A nanobody against a HIT domain-containing protein

The starting design is a 126-residue nanobody that sits against a HIT domain-containing protein from Pseudomonadota, using CDR2, CDR3 and nearby framework residues.

Target: MHKPFELDRQLLADTLPVGDLPMCRVLLMNDSRYPWLVLVPRRSGLVELDALDRHDRIAVMDDVHCATGALRRACSIDKINLGALGNVVRQLHLHVIGRTHADRAWPAPVWGNGSAIAYPQDAASTRVSTLAGYLAVTRDFRVTEGD

Starting nanobody: QVQLVESGGGPVEAGGSLRLSCAASGRDIDGYFMAWFRQAPGKEREFLSVLNWLSGSASIADSVKGRFTMSRDPAKITVYLQMNGLKPEDTAVYYCAAGRFKGKRPVDRPESYDDWGQGTQVTVSS

Modelled complex:
């Protein structure tokens, strides 16, 4: 139970690092169709939210609150979608997705709706930097090393 | 379509090191994940490592963790597999692969990769 936290290989491959909030690693889903953060609680072996104690569950939701705020400040958003699926990647991760009435999947969930469109390099760097900046204003936030 | 050319294979003594290279060309690979696989005679292709081209982040299969590392050079549009502590069981043809990010593609499966190099032989003698 004391193994170091390690990000799932599939999540690492599918996302761009943003930084760390007090409880969660913050990632940007590499799908430019939606402003889409993925929050991964930094606990080794964690698969389900109910495996956390109350204190840690609150910390996760505080991080979700911060992520929501960063998305609203960075993007025009009609609705936030929040979900934790995990049928493919078992490591617990929470999706925080900015939605608009004009986005490709509206009103359906983003899953199963077309193929992801990767960010171009400059757009990726800009969005990561912008989101990191907004996260840093609101909580103890650490930019992911190598930025 | 991404063109991939591996190099750096060859004979090496047990305990030795090799660095494989895979140069990519033909199109912009910003939206790609790059991987190394190997195939020993009579065996299926084995996943070794994957790198997210855009972020530069890499993950290594458990079977070779601690001995192999994957990296890239963005200026040369090249990925590398550094192999240390080589053993005779590492003898195989090593393949570079590129998969276009489309979401929900299992990165450790050969079927997730659109483009493959011709392979480079690594032979580890005892």
């Amino acid at each position: 139970m004391h193994k170091p936290f390690e990000l799932d290989r599939q999540l690492l491959a599918d996302t761009l690092p943003v930084g760390d909030l007090p409880m969660c690693r913050v990632l940007l889903m590499n799908d430019s169709r939606y402003p889409w953060l993925v929050l991964v609680p930094r606990r080794s072996g964690l698969v389900e939210l109910d495996a956390l104690d109350r204190h840690d569950r609150i910390a996760v939701m505080d991080d979700v609150h911060c992520a929501t705020g960063a998305l609203r400040r960075a993007c025009s958003i009609d609705k936030i979608n929040l979900g934790a699926l995990g049928n493919v990647v078992r490591q617990l991760h929470l999706h925080v997705i900015g939605r608009t009435h004009a986005d490709r999947a509206w009103p359906a969930p983003v899953w199963g709706n077309g193929s992801a469109i990767a960010y171009p390099q400059d757009a990726a760097s800009t969005r990561v930097s912008t989101l990191a900046g907004y996260l840093a204003v609101t909580r103890d936030f650490r930019v992911t090393e190598g930025d | 379509q991404v063109q991939l050319v591996e190099s750096g294979g060859g004979p090496v003594e047990a305990g030795g090191s090799l660095r494989l290279s895979c140069a990519a060309s033909g199109r912009d690979i910003d939206g790609y994940f790059m991987a190394w696989f190997r195939q020993a005679p009579g065996k299926e292709r084995e996943f070794l490592s994957v790198l997210n081209w855009l972020s530069g982040s890499a993950s290594i299969a458990d079977s070779v963790k601690g001995r192999f590392t994957m990296s890239r050079d963005p200026a040369k549009i090249t990925v590398y597999l550094q192999m240390n502590g080589l053993k005779p069981e590492d003898t195989a043809v090593y393949y570079c692969a590129a998969g276009r990010f489309k979401g929900k593609r299992p990165v450790d499966r050969p079927e997730s990769y659109d483009d493959w190099g011709q392979g480079t032989q690594v032979t580890v003698s005892s």

Numbering runs sequentially along each chain, not by an antibody scheme. Every structure and outcome here reflects a computed view of the interface, not a laboratory measurement.

Binder F47, V50, S59 and I60 surround R9 on a target helix, while binder K65 forms a salt bridge with target E6. Binder N52 hydrogen-bonds to the backbone of target L12, A13 and T15, and binder L54 rests against target L16, Q121 and A124. In CDR3, F101 lies against target D14, N30, A116 and A118, and the backbones of R105 and V107 hydrogen-bond to target Q10. Each round changes the current lead, initially this design.

Is K104->F enhancing, neutral or detrimental for affinity? It is predicted to be strongly enhancing. The CDR3 lysine only grazes target W111 and G112, whereas phenylalanine settles against V88 in a target loop. Covering that hydrophobic side chain plausibly outweighs the loss of contact between binder V107 and target A13. This variant becomes the current lead.

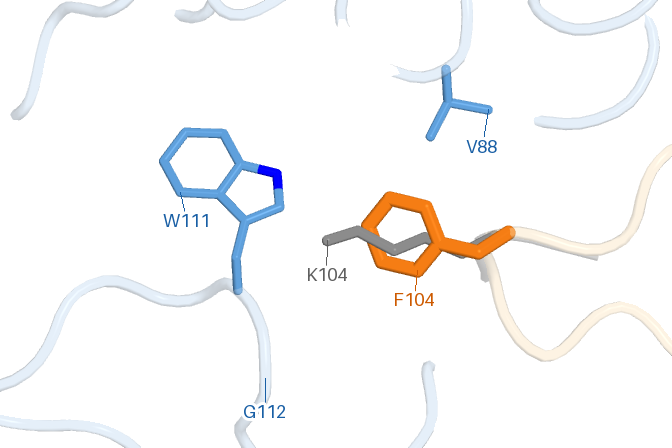
K104->F is shown near target V88, W111 and G112, with the old side chain gray, the new one orange and target residues blue. Dashes in these pictures mark polar contacts in a single prediction; some don't hold up in repeat predictions, and the text doesn't count them.

Could K102->Q/P106->I cost the binder some of its grip? No, the modelled grip tightens. Binder position 102 keeps its backbone hydrogen bond to target A116. Further along CDR3, proline merely brushes target Q10, while isoleucine reaches target V88, and binder V107 regains target A13. The added nonpolar contact is a likely explanation, though this round cannot separate the changes. Both are carried forward.

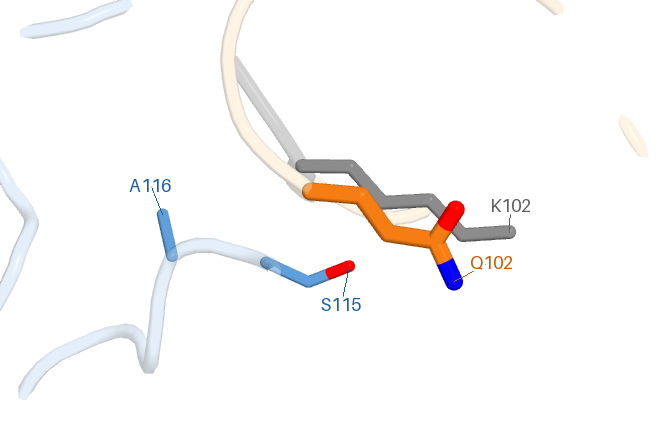
K102->Q is shown beside target S115 and A116.

In which direction does F33->Y/I106->V shift affinity? In neither; predicted affinity is about the same. In CDR1, F33 has no stable contact, while tyrosine meets target A13 and hydrogen-bonds to target D14. The shorter valine, however, largely lets go of target V88. A gain and a loss may cancel, and the current lead stays.

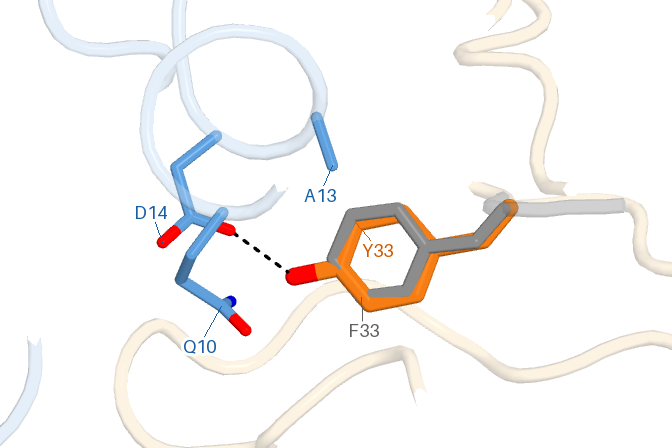
F33->Y is shown with target Q10, A13 and D14.

Should F101->I be adopted to improve affinity? No; it is predicted to undermine binding severely. The CDR3 ring spans target D14, N30 and A116, but isoleucine keeps only N30, and binder Q102 loses its backbone bond to target A116. A side chain that branches close to the backbone seems to fit this surface poorly, despite renewed contact between binder S55 and target P17.

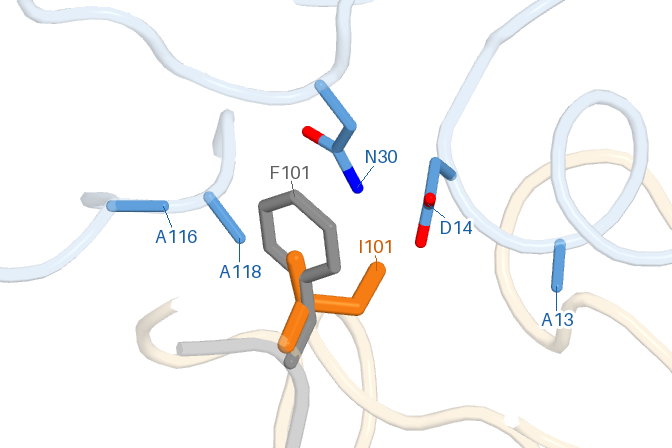
F101->I is shown among target D14, N30, A116 and A118.

Is L54->F positive, negative or null for affinity? Strongly negative, in the prediction. The CDR2 leucine touches target L16 and Q121; phenylalanine keeps L16 and trades Q121 for A124. Binder S55 also gains target P17, and binder F104 gains target W111. These contacts do not explain the drop, though the ring may be too bulky here. Leucine stays.

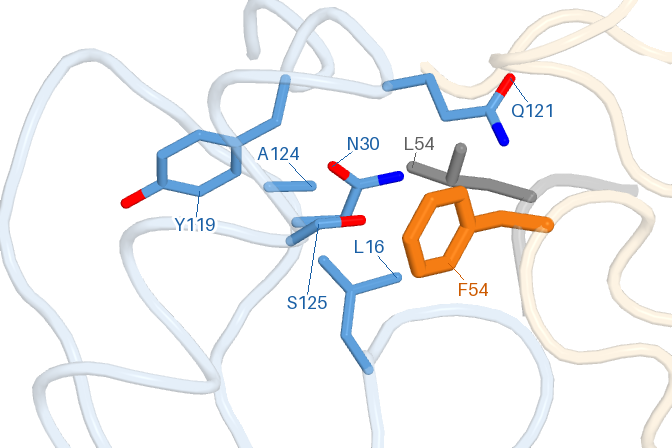
L54->F is shown with target L16, Q121 and A124.

With R105->E in the binder, would the complex be more or less stable? It is computed to be far less stable. This CDR3 arginine bonds to target Q10 through its backbone, and the variant has no reliable placement to compare. Glutamate could offer the same backbone, so the charge reversal may be responsible, perhaps because the target carries acidic E6 and D14 in this region. The change is dropped.

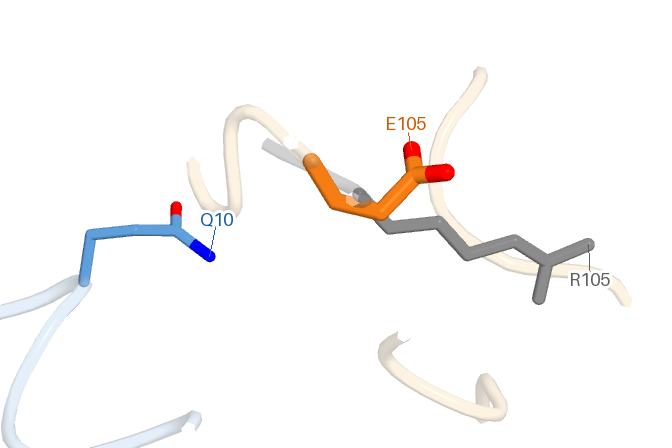
R105->E is laid onto the earlier design's pose beside target Q10.

Does A58->T/F101->L enhance affinity, leave it alone or harm it? The predicted harm is large. Binder position 58, in CDR2, only skims target L12 with either residue. Leucine at 101 keeps target D14 and N30 but exchanges A116 for A118, and the backbone bond from binder Q102 to target A116 disappears. Weaker contact with that loop may matter, but neither change is tested alone. Neither is kept.

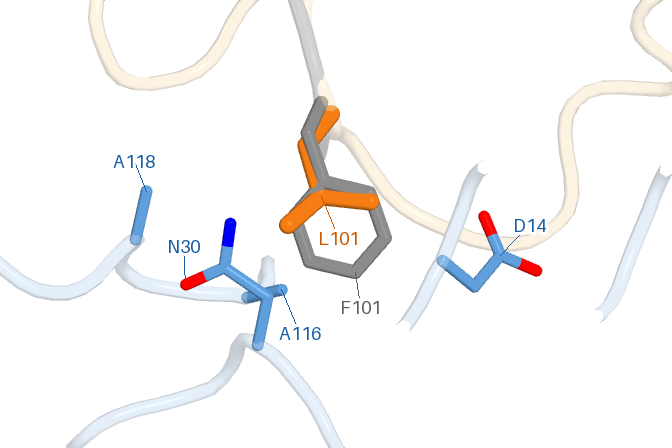
F101->L is shown with target D14, N30, A116 and A118.

Could S55->R/S59->G loosen the binder's hold? Yes, the predicted hold loosens greatly. In the current lead's CDR2, S55 lies lightly along target T15 to P17, and S59 both touches and hydrogen-bonds to target R9. The variant cannot be placed with confidence. Arginine may crowd the target strand, or glycine may leave R9 poorly held; both changes are discarded.

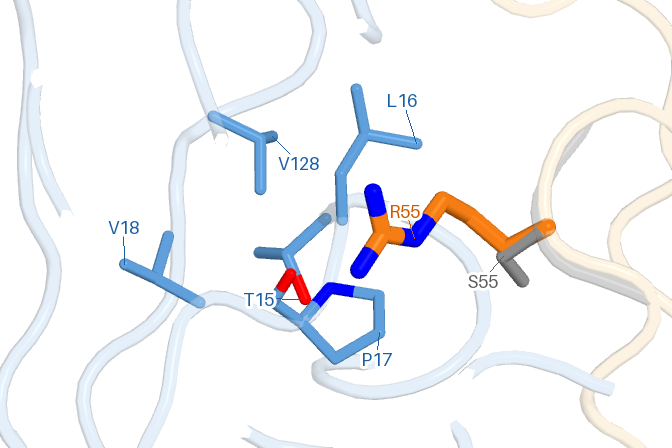
S55->R is laid onto the earlier design's pose near target T15, L16 and P17.

Which way does V50->E move affinity? Sharply downward, by prediction. The CDR2 valine presses against target R9, so a salt bridge might seem possible, yet no dependable binding arrangement emerges. The position probably needs a compact nonpolar group, since burying a carboxylate is costly without well-aligned partners. Valine stays.

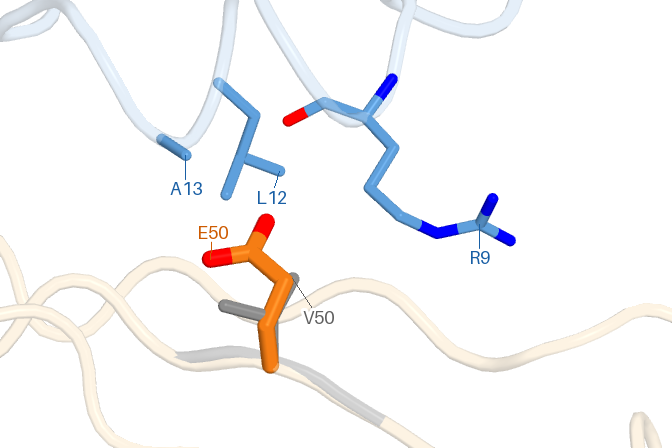
V50->E is laid onto the earlier design's pose near target R9, L12 and A13.

Should Q102->Y join the design? No; it is expected to weaken binding greatly. Tyrosine retains this CDR3 position's backbone hydrogen bond to target A116, so the contacts leave the result unexplained. Keeping that bond is evidently not sufficient.

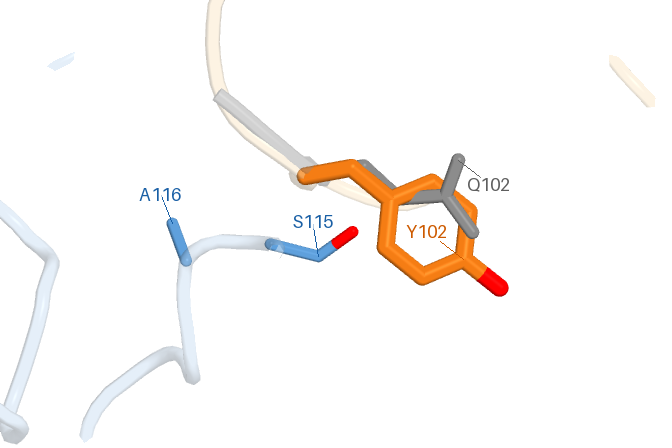
Q102->Y is shown beside target S115 and A116.

Does F33->N/S57->L rate as positive, negative or null? Positive for predicted affinity. Where F33 has no lasting contact, asparagine touches target A13 and hydrogen-bonds to its backbone. In CDR2, leucine keeps the serine's contact with target L12 and extends to target P17. An amide suits an available backbone group and leucine suits a nonpolar patch, so either may contribute. Both enter the current lead.

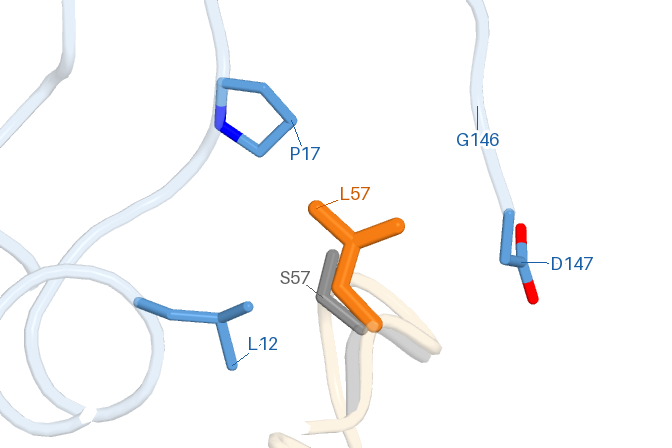
S57->L is shown with target L12, P17, G146 and D147.

Would F101->I/V107->N make the complex more or less stable? Much less stable, as modelled, and without a trustworthy pose. In CDR3, F101 covers target D14, N30 and A116, while V107 nestles against target R9, Q10 and A13. Isoleucine at 101 already fares badly alone, so any further cost of a polar residue at 107 is uncertain. The current lead stands.

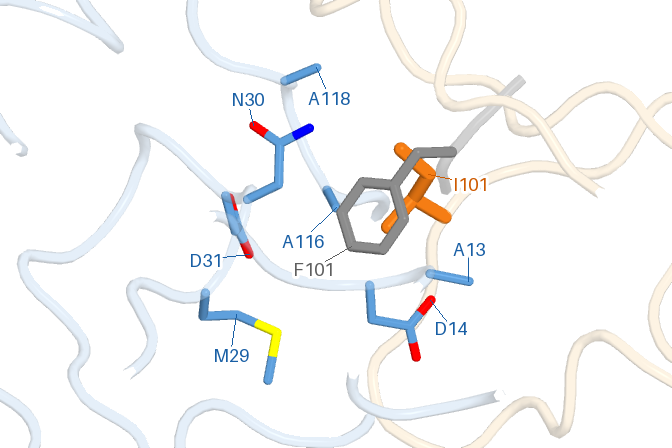
F101->I is shown among target D14, M29, N30, D31 and A116.

How should V107->Y be classed: enhancing, neutral or detrimental? Strongly detrimental to computed affinity. Tyrosine keeps target R9 and Q10, including the backbone bond, but loses target A13. Binder D30 gains contact with target Q121. The large ring probably cannot sit against the helix as valine does, and it is not kept.

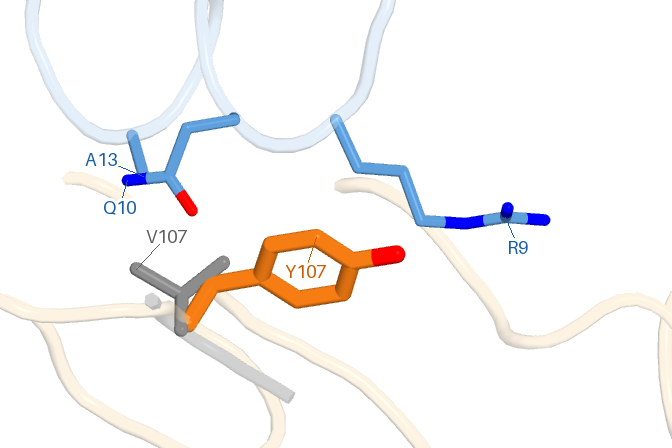
V107->Y is shown with target R9, Q10 and A13.

Could F101->L/F104->W cost the binder any grip? No, the predicted grip stays about as before. Leucine holds target D14 and N30 but loses A116. Binder F104 by now only grazes target W111, and tryptophan similarly grazes target G112. Leucine at 101 is thus tolerable in this setting, and the contacts do not reveal why it fares so differently alongside A58->T. The current lead is unchanged.

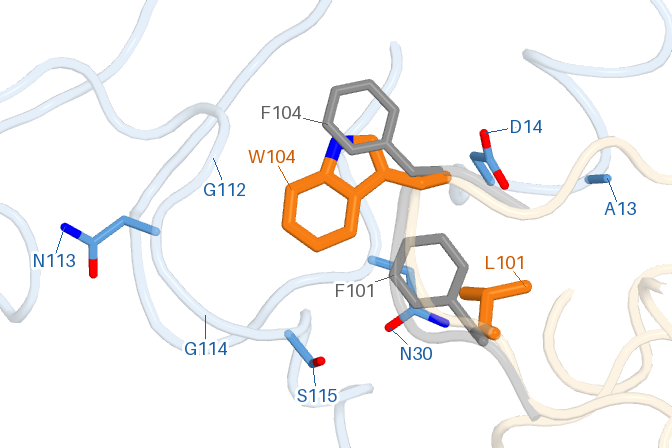
F101->L/F104->W is shown with target D14, N30 and G112 to S115.

Where does S59->N/I106->V send affinity? Steeply downward, in the model. Asparagine still touches and hydrogen-bonds to target R9, but binder V50 loses its contact with that arginine and binder I60 loses its backbone bond to it. Valine at 106 also gives up target V88. Since valine is tolerated alongside F33->Y, disruption around R9 is a plausible cause, though not an isolated one. Neither change is kept.

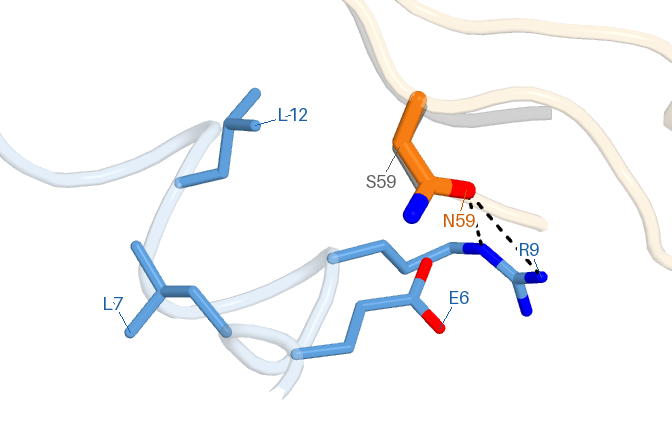
S59->N is shown with target E6, L7, R9 and L12.

Should Q102->K go into the binder? It is optional; predicted binding seems unaffected. In the current lead, glutamine only brushes target S115 and A116, and lysine restores the backbone bond to A116 without evident benefit. This suggests that the earlier gain from K102->Q/P106->I owes more to isoleucine, although the background differs. Glutamine stays.

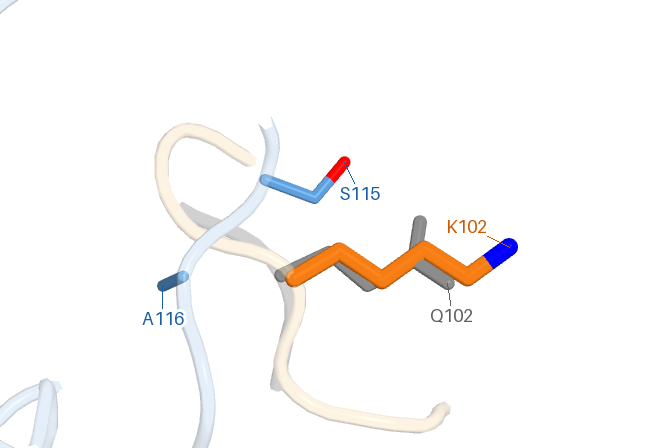
Q102->K is shown beside target S115 and A116.

The best design overall carries F33->N/S57->L/K102->Q/K104->F/P106->I. It is predicted to bind far better than the start, with a confidently modelled interface.

Final nanobody: QVQLVESGGGPVEAGGSLRLSCAASGRDIDGYNMAWFRQAPGKEREFLSVLNWLSGLASIADSVKGRFTMSRDPAKITVYLQMNGLKPEDTAVYYCAAGRFQGFRIVDRPESYDDWGQGTQVTVSS

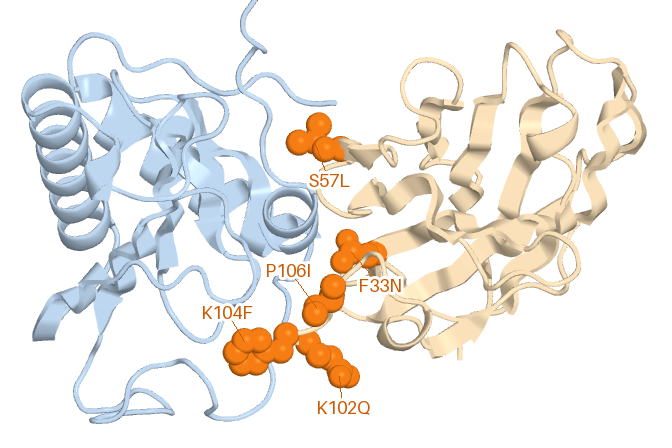
The whole final complex is shown with the target pale blue, the binder pale orange and side chains that differ from the start as orange spheres.

The predictions favor a binder that fits closely around the target helix from R9 to D14. On the binder, that means compact nonpolar V50 and V107, a small hydrogen-bonding S59, and backbone bonds from I60 to target R9 and from R105 and V107 to target Q10. Binder F47, N52 and K65 also hold this region, though alternatives are untested.

Around that core, they favor binder leucine at 54, phenylalanine at 101 and isoleucine at 106, the last reaching target V88. Polar N33 and nonpolar L57 are favored as a pair. Phenylalanine at 104 is much preferred to lysine, even though its contact with target V88 does not persist, and position 102 accepts glutamine or lysine.

They disfavor glutamate at binder positions 50 and 105, isoleucine at 101, and the aromatic replacements tried at 54, 102 and 107. Both combinations that replace S59 also fare badly, so the arrangement around target R9 looks best left intact.